Substitutions in a minibinder against a MarR family regulator

The target is a MarR family winged helix-turn-helix transcriptional regulator from Actinomycetes.

Target sequence: MNLSELRRLGRALSNAALASMHNAVDNSLTGTEIAILDCVRVQNGLTVGEIARRSGFAQSRVSNVVADLAARGLLTLAVDPGDRRRSLVSRTAAVDAVLADSSSLDAAPTLQSLFDGASDDDTTRLIAALEEAARVIEPHAEAYRRSTGGRTAR

Starting binder sequence: SKVLEKLRAYREEQGGKVNLSDSELKQIADIIESYTADEAEDMLDIVKFYLKLKKIPPKDADSIVAYLREKYGQ

The predicted pose of the binder on its target:
């Protein structure tokens, strides 16, 4: 597997998950909106740049989505007291109800549907491989650990 | 967004034969905007997956995918 293939695989998995979250949670929010809200759920007071780095979306896209979510009452923006040129993004109480179900959704049905004609054995092997990759990555990726609900670091 | 406006125009042109809500068009636009022009087939794979999740009849799903391939394909 080369780096281009790794990137394409990661994007396919990420975008399938986003589409599945939209289908399962609240049709008024896109998958990208849900992902950005989830970043702020894990940690309030992030800048647009920090959300972009954590989510992997382009900063201009994050800025537009944050502005729209703030207009809809799901986020608040406050001027950064340390740098008045930027804003800190925080969730409102409304976000917790919207995201409660998405953070607990099982990925297995998504993975089973992503590949037409995949056997149950293929899907089981894929889930096991992804879980093993997550176990390998988790000790080395602080941002990843925070997004998984903050299980205690030892 | 310009992508969402094009999708709404496509739905209007179909004269009610395409049963996609505005929310579903927003999500399809979200998928399209996640990819660059040279990634069109990867984008279409995710759109097809999403249409299956939404239980869009295959005839309508194939029509939408053909439209998107023409507009955003290589």
């Amino acid at each position: 597997m080369n780096l281009s293939e790794l990137r394409r695989l990661g994007r396919a998995l990420s975008n399938a998950a986003l589409a599945s979250m939209h289908n399962a949670v609240d049709n008024s929010l896109t998958g990208t909106e849900i992902a950005i809200l989830d970043c702020v759920r894990v940690q309030n007071g992030l800048t647009v740049g920090e959300i972009a780095r954590r989510s992997g979306f382009a900063q201009s896209r994050v800025s537009n989505v944050v502005a729209d979510l703030a207009a809809r009452g799901l986020l608040t923006l406050a001027v950064d007291p340390g740098d008045r040129r930027r804003s800190l993004v925080s969730r409102t109480a409304a976000v917790d109800a919207v995201l409660a179900d998405s953070s607990s959704l099982d990925a297995a049905p998504t993975l089973q549907s992503l590949f037409d004609g995949a056997s149950d054995d293929d899907t089981t092997r894929l889930i096991a491989a992804l879980e093993e990759a997550a176990r390998v990555i988790e000790p080395h990726a602080e941002a990843y650990r925070r997004s998984t609900g903050g299980r205690t670091a030892r | 967004s310009k992508v969402l406006e094009k999708l709404r125009a496509y739905r209007e042109e179909q004269g009610g034969k395409v049963n996609l809500s505005d929310s579903e068009l927003k999500q399809i636009a979200d998928i399209i905007e996640s990819y660059t022009a040279d990634e069109a087939e990867d984008m279409l794979d995710i759109v097809k997956f999403y249409l299956k999740l939404k239980k869009i009849p295959p005839k309508d799903a194939d029509s939408i995918v053909a439209y998107l391939r023409e507009k955003y394909g290589q």

All structures and outcomes here are computed predictions, and no binding has been measured.

1. The starting binder is our first reference. Y50K replaces a tyrosine in its helix 3 that rests against the target's His22 and hydrogen-bonds to it. The substitution yields a binder predicted to grip the target far less firmly than the reference. No reliable bound arrangement emerges, so we can only infer that a flexible, charged lysine is a poor replacement for the ring and its hydroxyl.

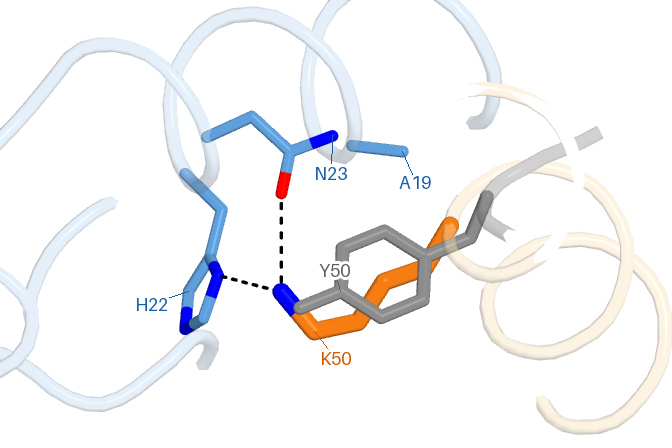
Y50K near target Ala19, His22 and Asn23, with the old side chain gray, the new one orange and target residues blue. Here and below, any dashes link polar atoms that lie close in one sampled model; only those that persist from model to model count as bonds in the text.

2. Q27N shortens a helix 2 glutamine that touches target His22 and hydrogen-bonds to the backbone of target Gly31. Relative to the reference, this design is expected to bind worse. Asn27 keeps the same interactions, so the contacts do not explain the decline.

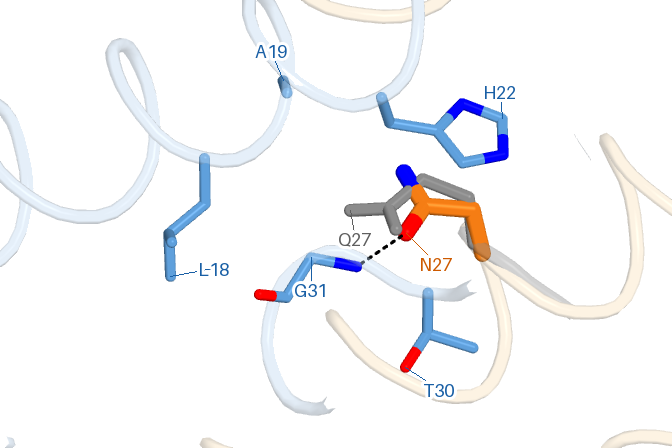
Q27N beside target His22, Thr30 and Gly31.

3. D30Q removes a charge from helix 2. The aspartate lies against target Thr30 and Thr32, hydrogen-bonds to the latter's side chain and backbone, and forms a salt bridge with target Arg61. The modelled binding is looser than the reference's. Gln30 hydrogen-bonds to both threonines, and nearby binder residues gain packing, but the bridge is gone. Neutral contacts apparently cannot make up for it.

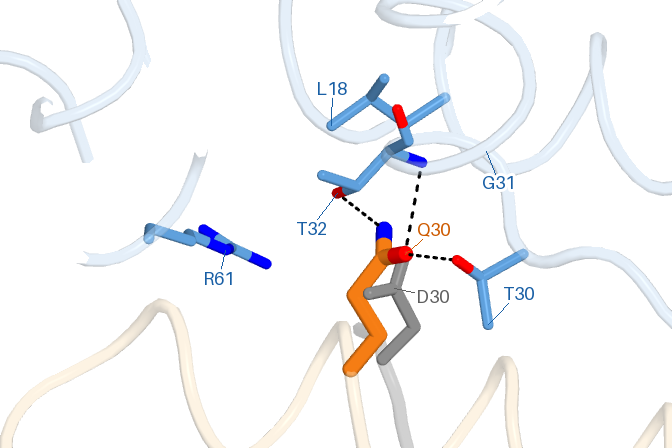
D30Q among target Thr30, Thr32 and Arg61.

4. D42K reverses the charge of a helix 3 aspartate paired with target Arg8. The predicted effect on binding is detrimental. The new contacts are uncertain, but trading attraction to an arginine for repulsion is a plausible cause.

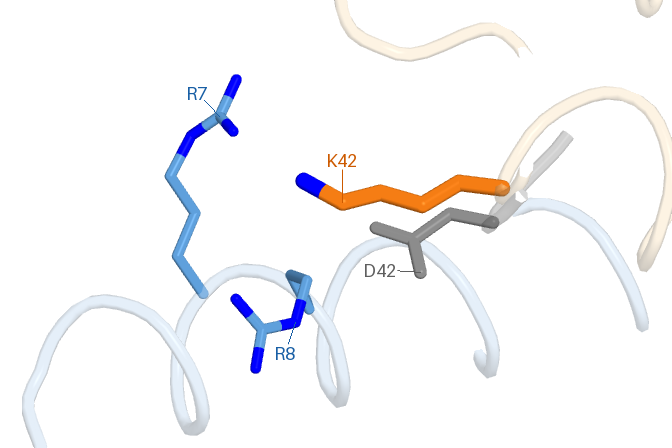
D42K with target Arg7 and Arg8.

5. E39F puts an aromatic ring in a binder loop, where glutamate forms salt bridges with target Arg7 and Arg11. Computed affinity is severely compromised against the reference. The binder cannot be placed with confidence, probably because phenylalanine offers the arginines no countercharge.

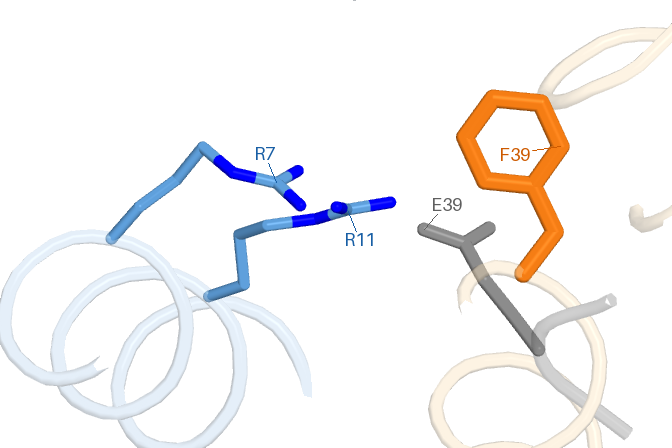
E39F with target Arg7 and Arg11.

6. F49H changes a helix 3 phenylalanine nestled among target Ala16, Ala19, Thr110, Ser113 and Leu114. The resulting binder is predicted to hold less firmly than the reference. His49 still touches target Ala16 and Leu114 and hydrogen-bonds to target Ser20 and Ser113. Those bonds may not repay the cost of burying a polar ring in a largely nonpolar patch.

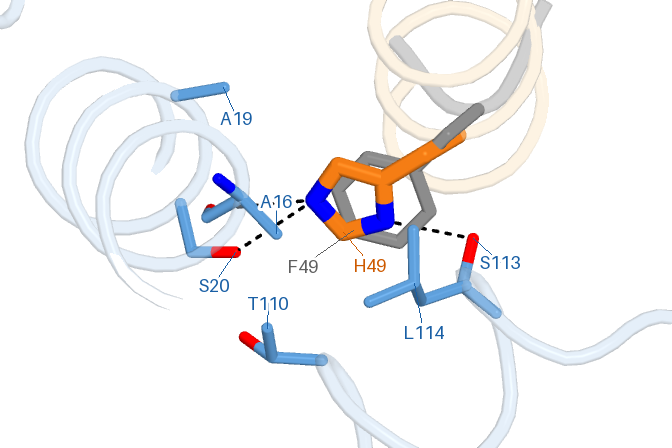
F49H among target Ala16, Ser20, Ser113 and Leu114.

7. E39L exchanges the loop glutamate that pairs with target Arg7 and Arg11 for a branched hydrocarbon. This design is expected to bind far worse than the reference. Its bound geometry is unresolved, but the likeness to E39F points to lost charge more than to ring bulk.

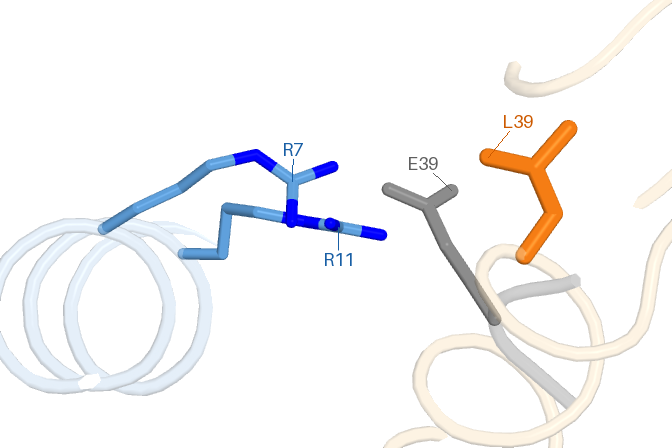
E39L beside target Arg7 and Arg11.

8. Y50H puts a smaller ring in place of the tyrosine that touches and hydrogen-bonds to target His22. The prediction is a looser binder than the reference. There is no dependable complex to inspect, though histidine may lack the reach to reproduce the tyrosine's interactions.

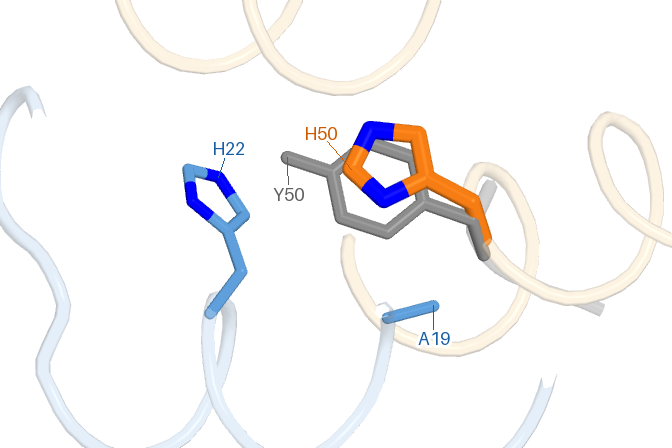
Y50H beside target Ala19 and His22.

9. E39M substitutes a flexible, neutral side chain for the glutamate bridging target Arg7 and Arg11. The computed verdict is strongly detrimental. Again the binder's placement is uncertain. Methionine is close to glutamate in length, which strengthens the inference that this position needs the carboxylate.

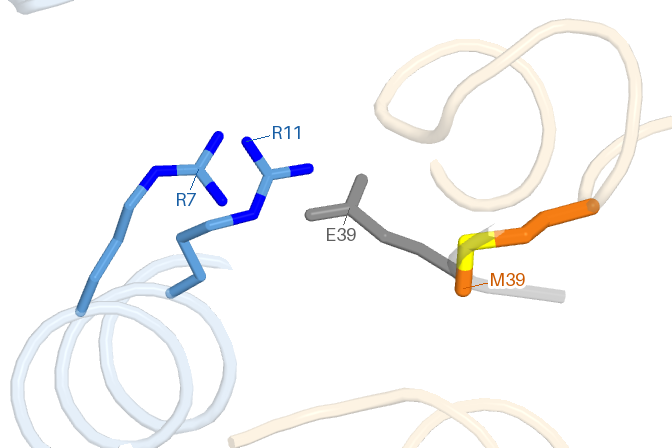
E39M, overlaid on the earlier design's pose, with target Arg7 and Arg11.

10. F49V shrinks the side chain that spans target Ala16, Ala19, Thr110, Ser113 and Leu114. Predicted affinity is roughly conserved, and the reference stays unchanged. Val49 reaches only Ser113 and Leu114 of that patch, while binder Ile46 and Leu53 pick up target Ala16 and Pro109, respectively. Taken with F49H, this suggests that nonpolar character matters more here than size.

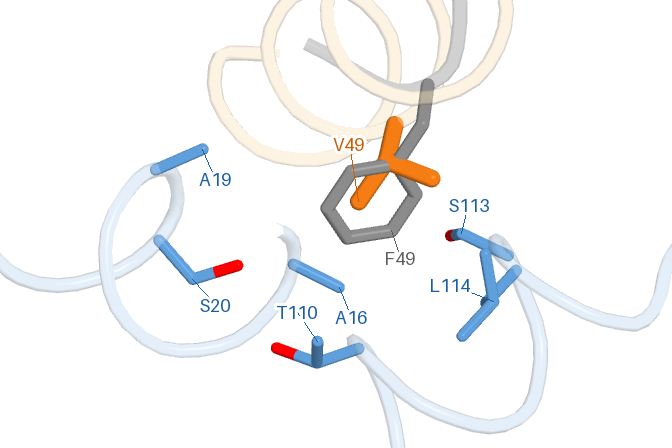
F49V among target Ala16, Ala19, Ser113 and Leu114.

11. K54R swaps one positive residue for another in helix 3, where lysine hydrogen-bonds to target Asn23. It yields a binder predicted to grip far more firmly than the reference. Arg54 keeps that bond and adds a salt bridge with target Asp26, probably because its broad guanidinium group can engage both partners at once. K54R is carried forward as the new reference.

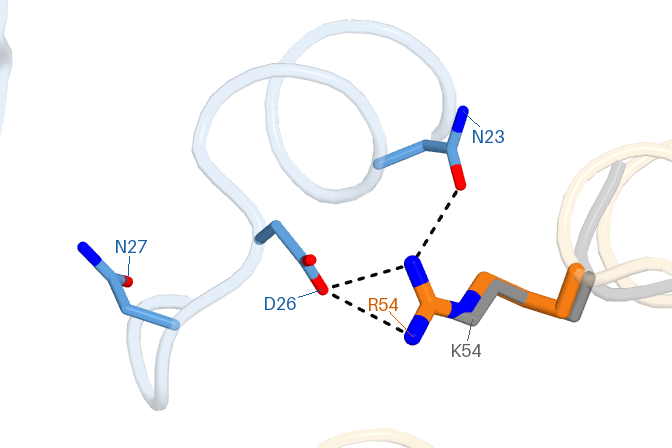
K54R near target Asn23, Asp26 and Asn27.

12. Q27V places a short, nonpolar residue where glutamine touches target His22 and bonds to the backbone of target Gly31. Relative to the new reference, it is expected to bind far worse. Val27 contacts target His22 and Thr30 but cannot make the hydrogen bond. Among other losses, binder Arg54 gives up its bridge to target Asp26, so the damage seems to spread beyond the substituted site.

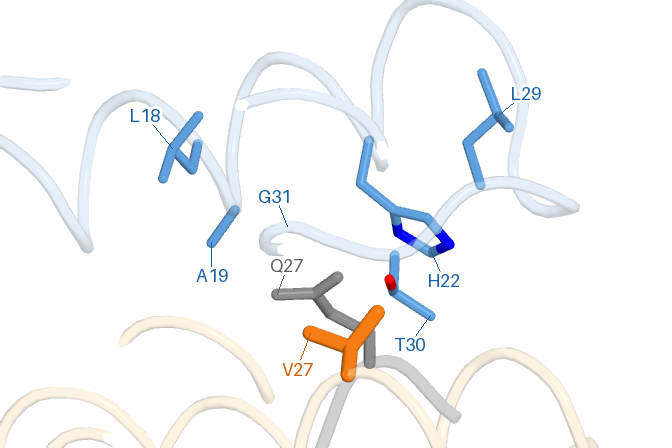
Q27V beside target His22, Thr30 and Gly31.

13. Q27E gives the same glutamine, next to target His22 and Gly31, a negative charge with little change of shape. Modelled binding is looser than the reference's. Glu27 retains the old contacts, and binder Lys26 gains a bridge to target Glu33. Binder Asp30 gains a hydrogen bond to target Thr30 but loses its bond to the backbone of target Thr32. These mixed changes offer no clear explanation.

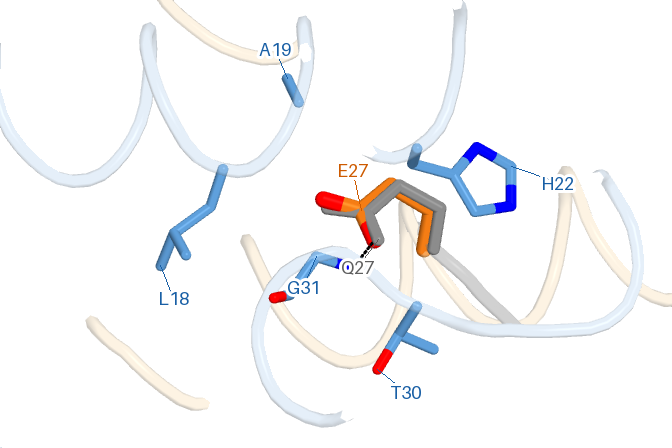
Q27E near target His22, Thr30 and Gly31.

14. Q27Y introduces a large aromatic residue at the glutamine's contact with target His22 and Gly31. The predicted effect is beneficial. Tyr27 lies against target Ala19, His22, Thr30 and Gly31 and hydrogen-bonds to the target backbone at Leu18 and Ala19. The ring plausibly fills this site while carrying its hydroxyl to new partners, outweighing some contacts lost elsewhere. The reference now carries Q27Y+K54R.

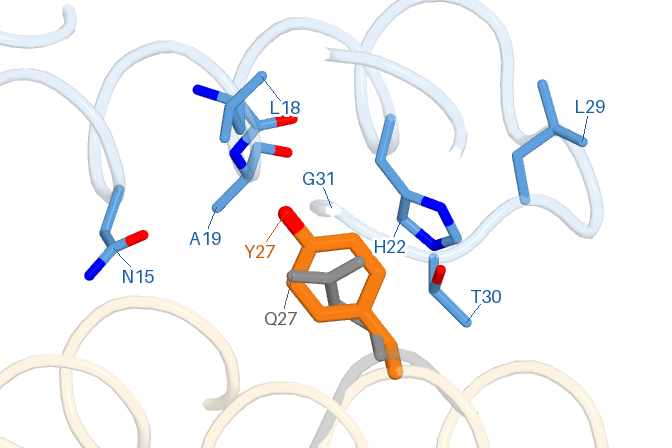
Q27Y among target Leu18, Ala19, His22, Thr30 and Gly31.

15. S34D adds a charge in helix 2, at a serine whose backbone hydrogen-bonds to target Arg11. Computed affinity is compromised relative to the reference. Asp34 preserves that bond, forms a salt bridge with the same arginine and touches target Phe57. The contacts do not account for the outcome, a reminder that an added salt bridge need not help.

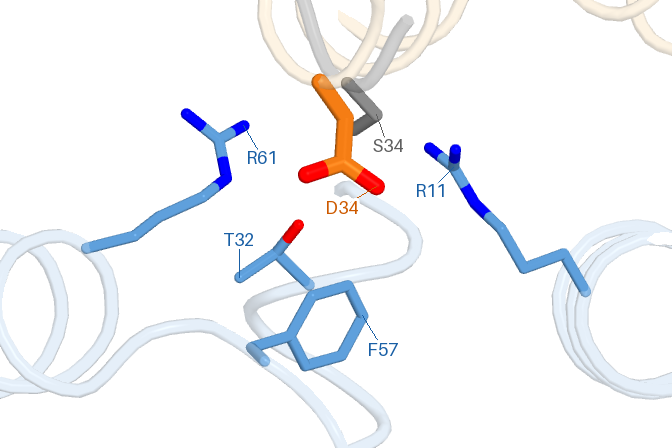
S34D near target Arg11, Phe57 and Arg61.

16. Y27H replaces the tyrosine that sits against target His22 and bonds to the target backbone at Leu18 and Ala19. The binder is predicted to hold far less firmly than the reference. No trustworthy arrangement results, but a ring alone appears insufficient, and tyrosine's length and hydroxyl probably matter.

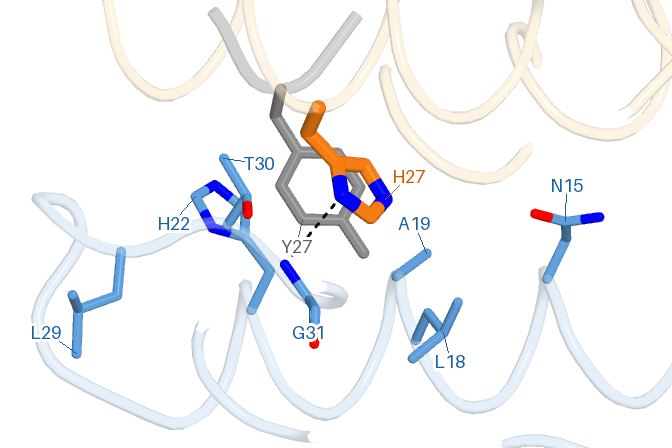
Y27H with target Leu18, Ala19 and His22.

17. R54E reverses the charge of the arginine that engages target Asn23 and Asp26. This design is expected to bind far worse than the reference. Its contacts cannot be assigned reliably, though glutamate would presumably repel the aspartate that arginine attracts.

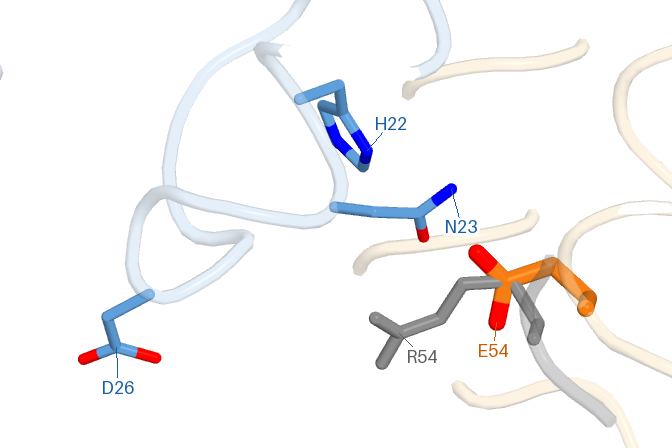
R54E beside target His22, Asn23 and Asp26.

18. R54V puts a small, neutral side chain in place of the arginine reaching target Asn23 and Asp26. The prediction is a much looser binder than the reference. Val54 only grazes the asparagine, with no hydrogen bond or salt bridge. Avoiding repulsion thus seems inadequate without length and polar contacts.

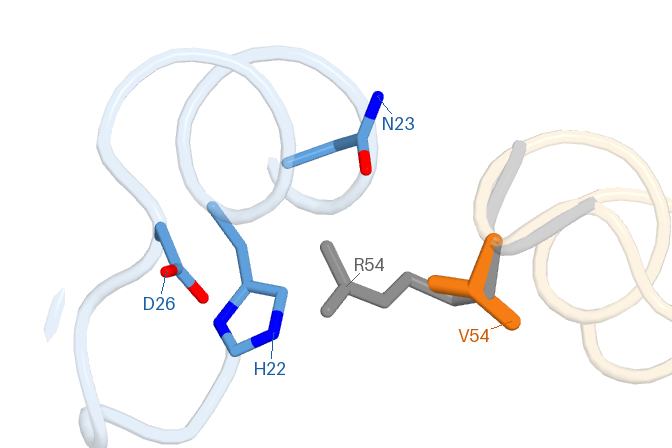
R54V near target His22, Asn23 and Asp26.

19. I46S exchanges a helix 3 isoleucine, which rests on target Ala12 and Asn15, for a small polar residue. The computed effect is essentially inconsequential, and the reference keeps isoleucine. Ser46 hydrogen-bonds to target Asn15, and binder Leu53 gains contact with target Ser20, which may together offset the lost packing.

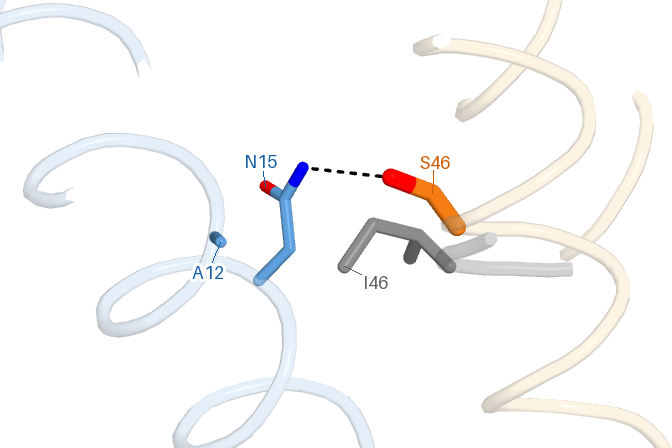
I46S beside target Ala12 and Asn15.

The best design overall is Q27Y+K54R, which has a confidently modelled interface and is predicted to bind far better than the starting binder.

Final binder sequence: SKVLEKLRAYREEQGGKVNLSDSELKYIADIIESYTADEAEDMLDIVKFYLKLRKIPPKDADSIVAYLREKYGQ

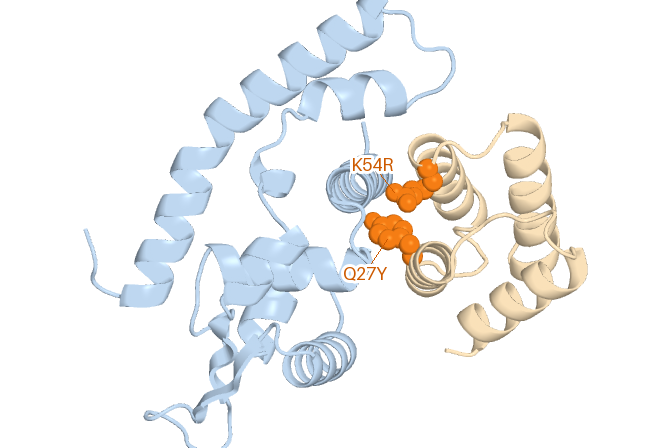
The final complex, with the target pale blue, the binder pale orange and the Q27Y+K54R side chains as orange spheres.

The predictions favor a binder that meets this target's charges at particular positions. Binder Asp30, Glu39 and Asp42 are best kept acidic: the first faces target Arg61, the second target Arg7 and Arg11, and the third target Arg8. Binder position 54 favors arginine, which reaches target Asn23 and Asp26 together. Around target His22, tyrosine is preferred at binder positions 27 and 50, where it combines ring packing with hydrogen bonding. Elsewhere the binder has more latitude, since position 49 accepts either nonpolar phenylalanine or valine, and position 46 either isoleucine or serine.

In the binder, the predictions disfavor nonpolar residues at 39, glutamine at 30, lysine at 42 or 50, glutamate or valine at 54, and histidine at 27, 49 or 50. They also argue against asparagine, valine or glutamate at 27, and against aspartate at 34, even though a target arginine lies within its reach.